# Designing a nanobody against an ABM domain-containing protein

How does a binder grip a surface crowded with charge? This site on an ABM domain-containing protein is mostly helical and mixes arginine, lysine and acidic residues with histidine, proline and phenylalanine rings. A binder must cover the nonpolar parts while compensating polar groups for the water they lose.

Target sequence: MDSQLGEAYRGSPTSSSAPPCQWRVPFTIQPKKGANDMFTRVVELTSKSGKSKELANTINEKVVPVLKKQHGFVDEMVLVSDAEPNRILGISFWDTKEDAEQYHREQFPKIHDSVRHLLETEPGVRTFDVHTSTTHRIEAGKAA

Starting nanobody: EVQLVESGGGLVQAGGSLRLSCVASGITIKNGLSAWYRQPPGNERDWVATIEGGKLYYADSVKGRFTVSRDNAKNTLYLQMNSLEPEDTATYYCWDNKALIWGQGTLVTVSS

Backbone model:
Amino acid sequence: MDSQLGEAYRGSPTSSSAPPCQWRVPFTIQPKKGANDMFTRVVELTSKSGKSKELANTINEKVVPVLKKQHGFVDEMVLVSDAEPNRILGISFWDTKEDAEQYHREQFPKIHDSVRHLLETEPGVRTFDVHTSTTHRIEAGKAA
Amino acid sequence: EVQLVESGGGLVQAGGSLRLSCVASGITIKNGLSAWYRQPPGNERDWVATIEGGKLYYADSVKGRFTVSRDNAKNTLYLQMNSLEPEDTATYYCWDNKALIWGQGTLVTVSS
């Protein structure tokens, strides 16, 4: 006589009227160790007029090799804005927040110094816990 | 105008001690990230020590010998250097992460 299995669900989802950020994805492939601790740094850069290609190249030549040697480094993306030609984002992914903070303490001032002459303004650094990631382990050659 | 001014460098015998100061003006360094770096002759600038909030961090090469501290009332960062070795010879710079600036540096020479 009990065809009833329905448990009425309590709890409304949080109702924010702000549109969802495009960074929110419904699921992710979690990294191995430290998956729930995975952390990202977003460095916002504005190049001097006409210097964005040189800035991107300098990041590839001087910054990426340093990142690859850091404990807990996972990945780096360098994004060039399609709408703002001098705007670049350097997005690094780390196993843990402490790994990213150690990198910032030990390397960032030197790295900033190496690119400062190409910048119109000082970089902005923002950090995030990674909630979800589906694609960050794709090798660069396969992602192209 | 935002400035960091290092002082206290000089010539010291191996095994000796020196205290460096970095006076900040135009910015408050309380509770922020402030650091010491050093550039040995002919080499890159290397990290030495950081104070952030109440936490202290040291490069392995100086751990147990150097102490970083901050006097908020004087807006000054310090580096106490003990048991100095010739390999500690360098120009020492302070860095402030809020202003993203270096000081001018102070030379430390450790003789054998």
């Amino acid at each position: 006589m009990d065809s009833q299995l329905g448990e009425a669900y309590r709890g409304s989802p949080t109702s924010s009227s702000a549109p969802p950020c495009q960074w929110r994805v419904p699921f992710t492939i979690q990294p191995k160790k430290g998956a729930n601790d995975m952390f990202t740094r977003v460095v916002e850069l504005t190049s001097k007029s006409g210097k964005s290609k040189e800035l991107a190249n300098t990041i590839n030549e001087k910054v990426v090799p340093v990142l690859k040697k850091q404990h807990g480094f996972v990945d780096e993306m360098v994004l060039v804005s399609d709408a703002e030609p001098n705007r670049i984002l350097g997005i690094s992914f780390w196993d843990t927040k402490e790994d990213a903070e150690q990198y910032h303490r030990e390397q960032f001032p030197k790295i900033h110094d190496s690119v400062r002459h190409l910048l119109e303004t000082e970089p902005g650094v923002r950090t995030f816990d990674v909630h979800t990631s589906t694609t960050h382990r794709i090798e660069a050659g396969k992602a192209a | 105008e935002v400035q960091l001014v290092e002082s206290g460098g000089g010539l010291v015998q191996a095994g000796g001690s020196l205290r460096l100061s970095c006076v900040a003006s135009g910015i408050t360094i309380k509770n922020g990230l402030s650091a010491w770096y050093r550039q040995p002759p002919g080499n890159e600038r290397d990290w030495v020590a950081t104070i952030e909030g109440g936490k202290l961090y040291y490069a392995d090469s100086v751990k147990g010998r150097f102490t970083v501290s901050r006097d908020n009332a004087k807006n000054t960062l310090y580096l106490q250097m003990n048991s100095l070795e010739p390999e500690d010879t360098a120009t020492y710079y302070c860095w402030d992460n809020k202003a993203l600036i270096w000081g001018q540096g102070t030379l430390v020479t450790v003789s054998s």

Residues are numbered sequentially along each chain, without an antibody numbering scheme. Every structure and binding verdict here comes from computation rather than experiment.

In the starting model, the binder's Tyr37, Trp95 and Trp102 gather around target Pro109, its Thr50 and Tyr57 lie against target Arg105, and its Trp47 meets target Glu106. In the binder's CDR3 loop, Asn97 hydrogen-bonds to target His104, while Leu100 rests on target Glu122 and bonds through its backbone to target Arg116. Each variant is made from, and compared with, the best design so far, called the template.

1. Would S34M+N97L be preferred over the template? No, it is predicted to bind far worse. Binder Ser34 in CDR1 has no steady target contact, whereas leucine at 97 cannot reproduce asparagine's hydrogen bond to target His104. That loss is a plausible cause, but the variant has no reliable bound structure and the edits cannot be separated.

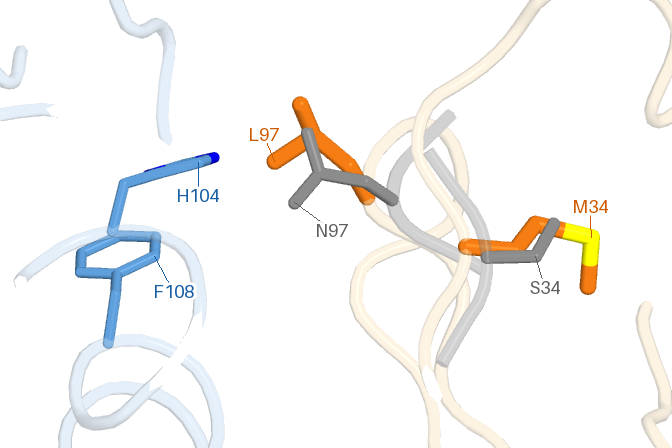
N97L and S34M are shown with target His104 and Phe108, with old side chains gray, new ones orange and target residues blue. These views use one predicted model apiece and draw its polar contacts as dashes; a bond that most other predictions lack is treated as absent in the text.

2. What is the verdict on K30L+N97A? Unfavorable: predicted binding is much weaker. Binder Lys30 has no consistent partner on the target, and alanine at 97 removes the amide that meets target His104. No dependable pose emerges, and suspicion grows around position 97, which both variants so far alter.

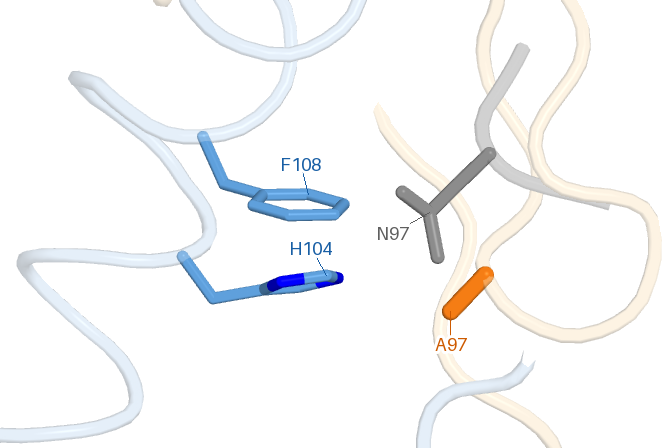
N97A is shown with target His104 and Phe108.

3. Does Y57R+L100K weaken or strengthen the grip? It greatly weakens the predicted grip. Binder Tyr57 in CDR2 and Leu100 contact target Arg105 and Arg116 respectively, so each edit brings positive charge toward an arginine. Repulsion is a reasonable guess, though the modelled complex is too uncertain to show it.

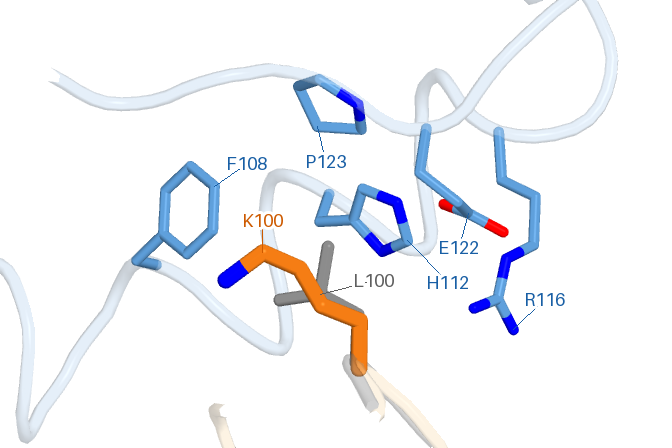
L100K is overlaid on the template's pose among target His112, Arg116 and Glu122.

4. Does binding drop with T50K+Y57T? Yes, it is predicted to drop sharply. Both original CDR2 residues lean on target Arg105. Lysine may repel that arginine, and threonine offers it much less surface than a tyrosine ring, but the new contacts cannot be placed reliably.

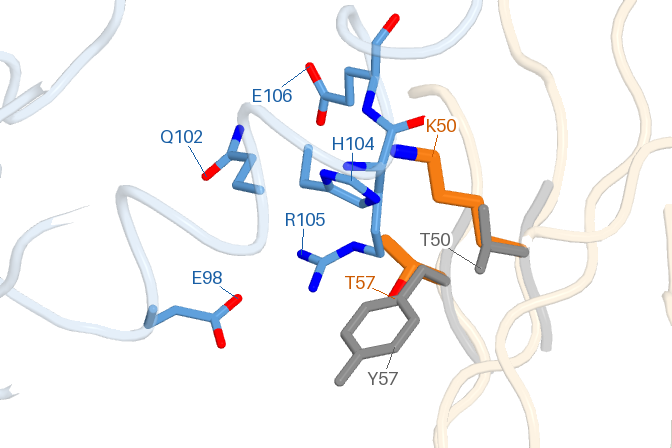
T50K+Y57T is overlaid on the template's pose with target Gln102, Arg105 and Glu106.

5. Would L33W+L100V engage the target better than the template? No, the template is predicted to bind better. Binder Leu33 only grazes target His104 and Arg105, while tryptophan presses against both and reaches Pro109. However, binder Asn97 loses its hold on His104, and Val100 keeps the backbone bond to target Arg116 but leaves Glu122. The bulky ring may displace a more useful contact, or valine may be too short.

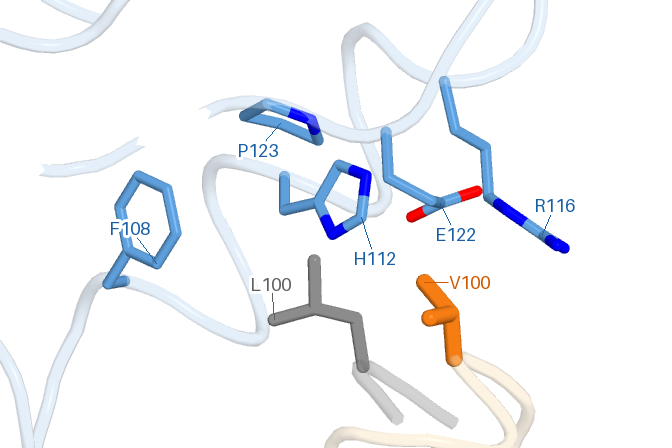
L100V is shown with target His112, Arg116 and Glu122.

6. How does Y57F+L100I fare? Unfavorably, with weaker computed binding. Binder Phe57 still lies against target Arg105, but Ile100 loses the bond to target Arg116 and only brushes His112, Glu122 and Pro123. The backbone bond from binder Arg45 to target Lys110 also disappears. Isoleucine branches closer to the backbone than leucine, so shape may matter at 100 as well as hydrophobicity.

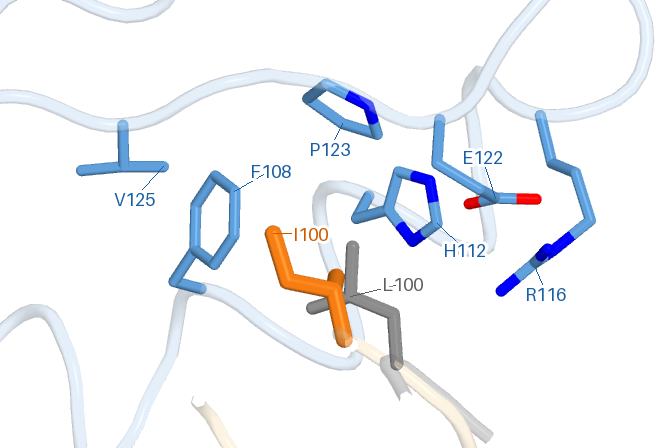
L100I is shown with target His112, Arg116, Glu122 and Pro123.

7. Does L33Q+N97L tighten or loosen the hold? The prediction is a far looser hold. Binder Leu33 has little contact to give up, while leucine at 97 again removes the polar partner of target His104. With no trustworthy pose, the repeated pattern is the main evidence against a nonpolar residue at 97.

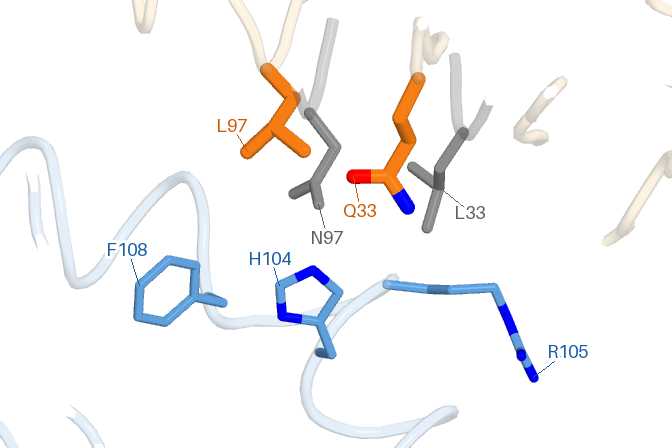
N97L and L33Q appear with target His104, Arg105 and Phe108.

8. Does binding fall with T50Y+W95K? Yes, computed binding falls steeply, and no convincing complex forms. Binder Trp95 gives target Pro109 a broad aromatic face, which a charged, flexible lysine cannot supply. Tyrosine may also be too large for the place binder Thr50 occupies beside target Arg105. Either edit could be responsible.

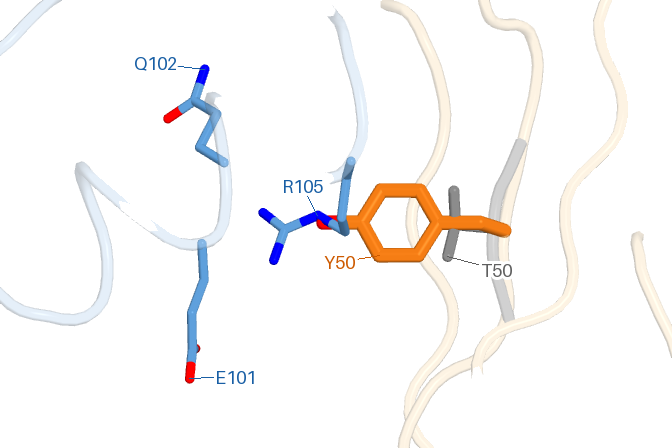
T50Y is overlaid on the template's pose with target Glu101, Gln102 and Arg105.

9. Would L33F+Y57H be preferred over the template? No, the two are predicted to bind about equally, so the template stays. Binder Phe33 makes fuller contact than leucine with target His104 and Arg105. Binder His57 keeps a ring against that arginine and Trp47 joins it, but Leu100 loses its backbone bond to target Arg116. The gains and the loss may cancel.

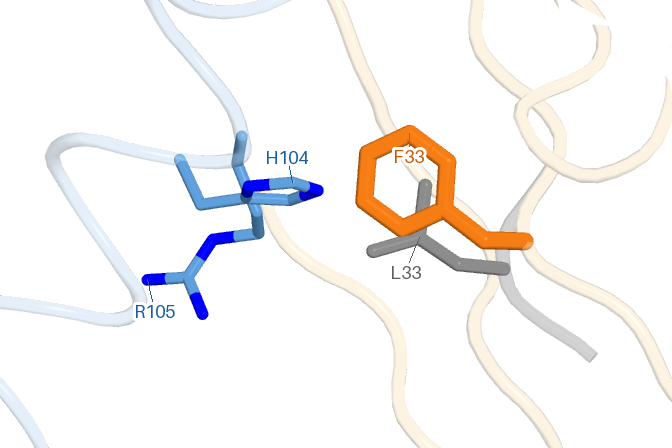
L33F is shown with target His104 and Arg105.

10. What is the verdict on Y57H+L100T? Unfavorable: much weaker predicted binding, with no reliable pose. Threonine is shorter and more polar than the binder leucine that rests on target Glu122. Since His57 is tolerated in the previous variant, L100T is the likelier cause, although Phe33 could be compensating there.

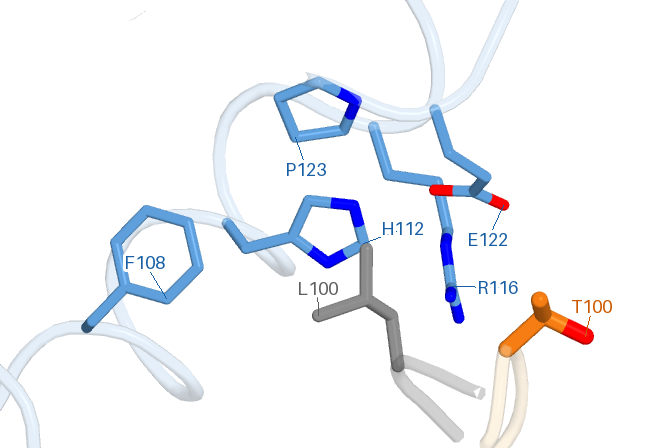
L100T is overlaid on the template's pose with target His112, Arg116 and Glu122.

11. Does L100R+I101L weaken or strengthen the grip? It is predicted to weaken it severely. Arginine at binder position 100 might seem a good partner for target Glu122, but target Arg116 is also close. Binder Ile101 only skims Arg116, so losing Leu100 probably matters more, though the new contacts are unresolved.

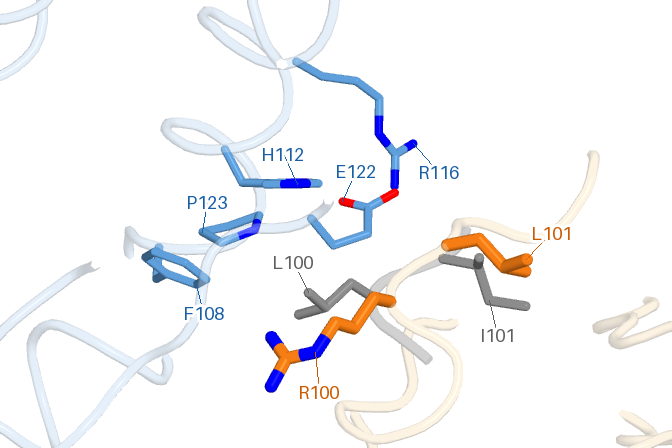
L100R+I101L is overlaid on the template's pose with target Arg116, Glu122 and Pro123.

12. Does binding drop with T50L+Y57P? Yes, the computed drop is large. Both binder contacts with target Arg105 change: leucine adds bulk at 50, while proline removes the aromatic ring at 57 and constrains the backbone. CDR2 may be distorted, but there is no dependable structure to check.

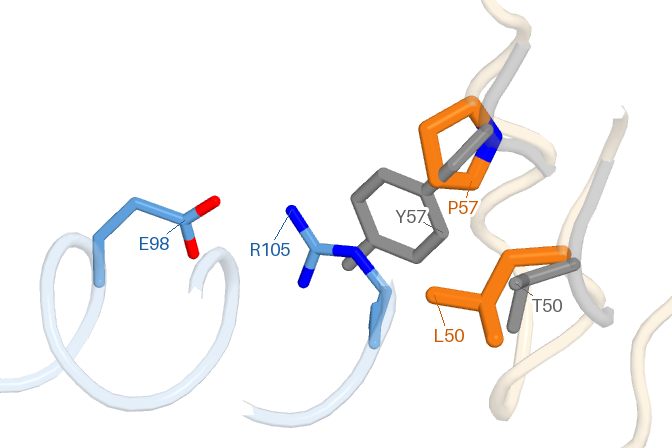
T50L+Y57P is overlaid on the template's pose with target Glu98 and Arg105.

13. Would Y57S+N97I engage the target better than the template? No, the prediction favors the template by far. Serine cannot cover target Arg105 as binder Tyr57 does, and isoleucine's side chain cannot hydrogen-bond to target His104. Either loss could explain why the model finds no settled pose.

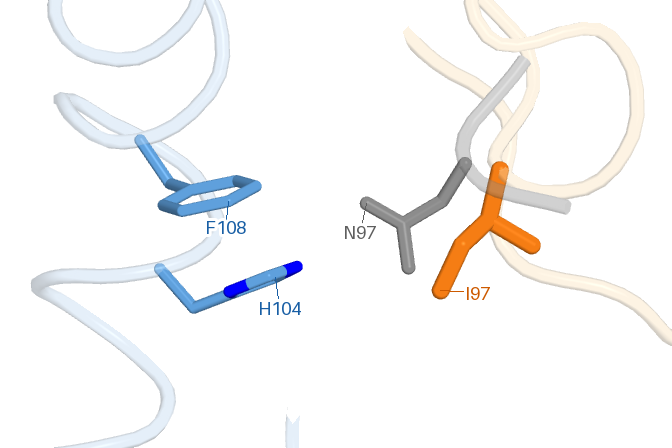
N97I is overlaid on the template's pose with target His104 and Phe108.

14. How does Y57W+N97D fare? Favorably: predicted binding is stronger, and both edits pass into the new template. Binder Trp57 lies against target Arg105 as tyrosine does, and Asp97 keeps both the hydrogen bond and the packing with target His104. The partners are unchanged, so contacts alone do not explain the gain. A carboxylate may bond more strongly to histidine, especially a protonated one, or the larger ring may suit arginine.

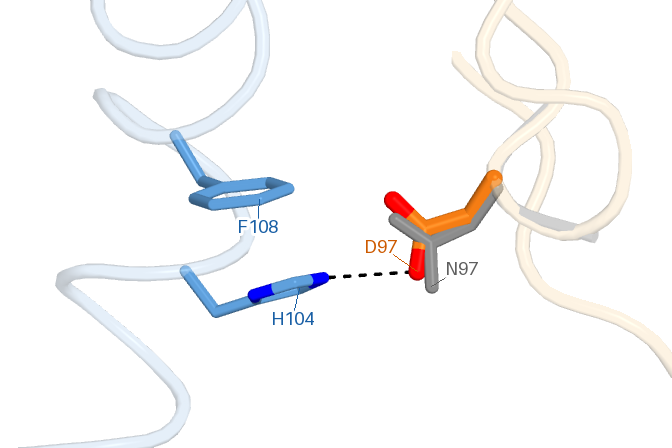
N97D is shown with target His104 and Phe108.

15. Does L33P+W57Y tighten or loosen the hold? It tightens the predicted hold, and this variant becomes the template. The binder's restored Tyr57 still meets target Arg105, Pro33 gives up leucine's faint contacts, and Leu100 gains contact with target His112. Proline may help indirectly by stiffening CDR1, but its effect is not separated from the return to tyrosine.

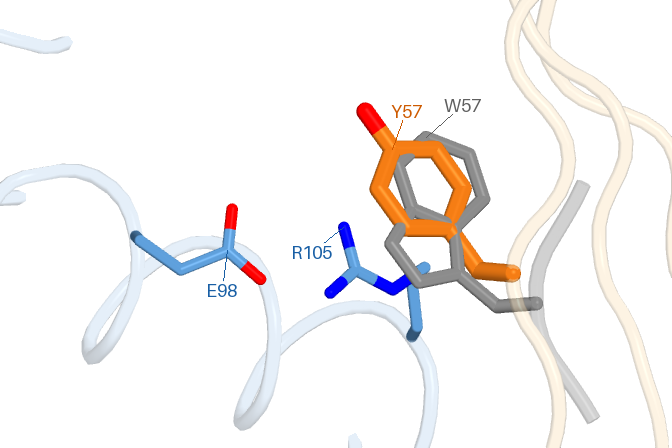
W57Y is shown with target Glu98 and Arg105.

The best design overall is this last variant, which differs from the start by L33P+N97D and is predicted to bind far better.

Final sequence: EVQLVESGGGLVQAGGSLRLSCVASGITIKNGPSAWYRQPPGNERDWVATIEGGKLYYADSVKGRFTVSRDNAKNTLYLQMNSLEPEDTATYYCWDDKALIWGQGTLVTVSS

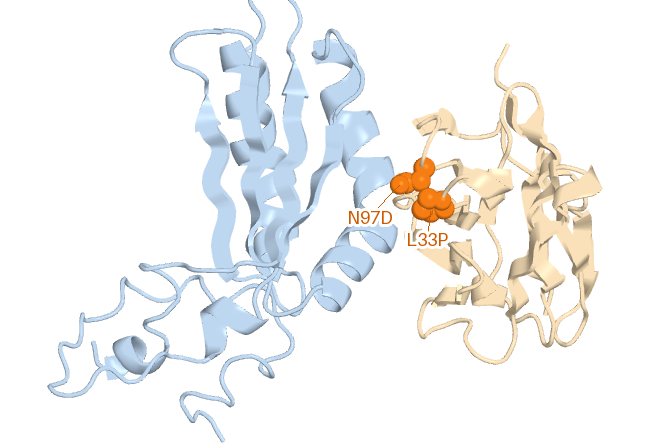
The final complex is shown with the target pale blue, the binder pale orange and the side chains changed by L33P+N97D as orange spheres.

What does this target want? The final interface is modelled with only moderate confidence, and every variant carries paired edits, so the lessons are inferences. The predictions favor a small hydrogen-bonding residue at binder position 97 facing target His104, with aspartate in the best designs. They favor leucine at 100, which ends up against target His112, Glu122 and Pro123. Target Arg105 appears to suit an aromatic ring at binder position 57 alongside compact Thr50. Proline fits at binder position 33, where larger rings add contact without a net predicted gain in the pairs tried.

Around these positions, binder Tyr37, Trp95 and Trp102 enclose target Pro109, and binder Trp47 covers target Arg105 and Glu106. The final model also has a salt bridge from binder Glu44 to target Lys110 and a hydrogen bond from binder Trp102 to target Asp113, though no variant tests these framework residues.

The predictions disfavor binders with a nonpolar residue at 97, a replacement for Leu100, a nonaromatic residue at 57, a larger side chain at 50, or lysine in place of Trp95.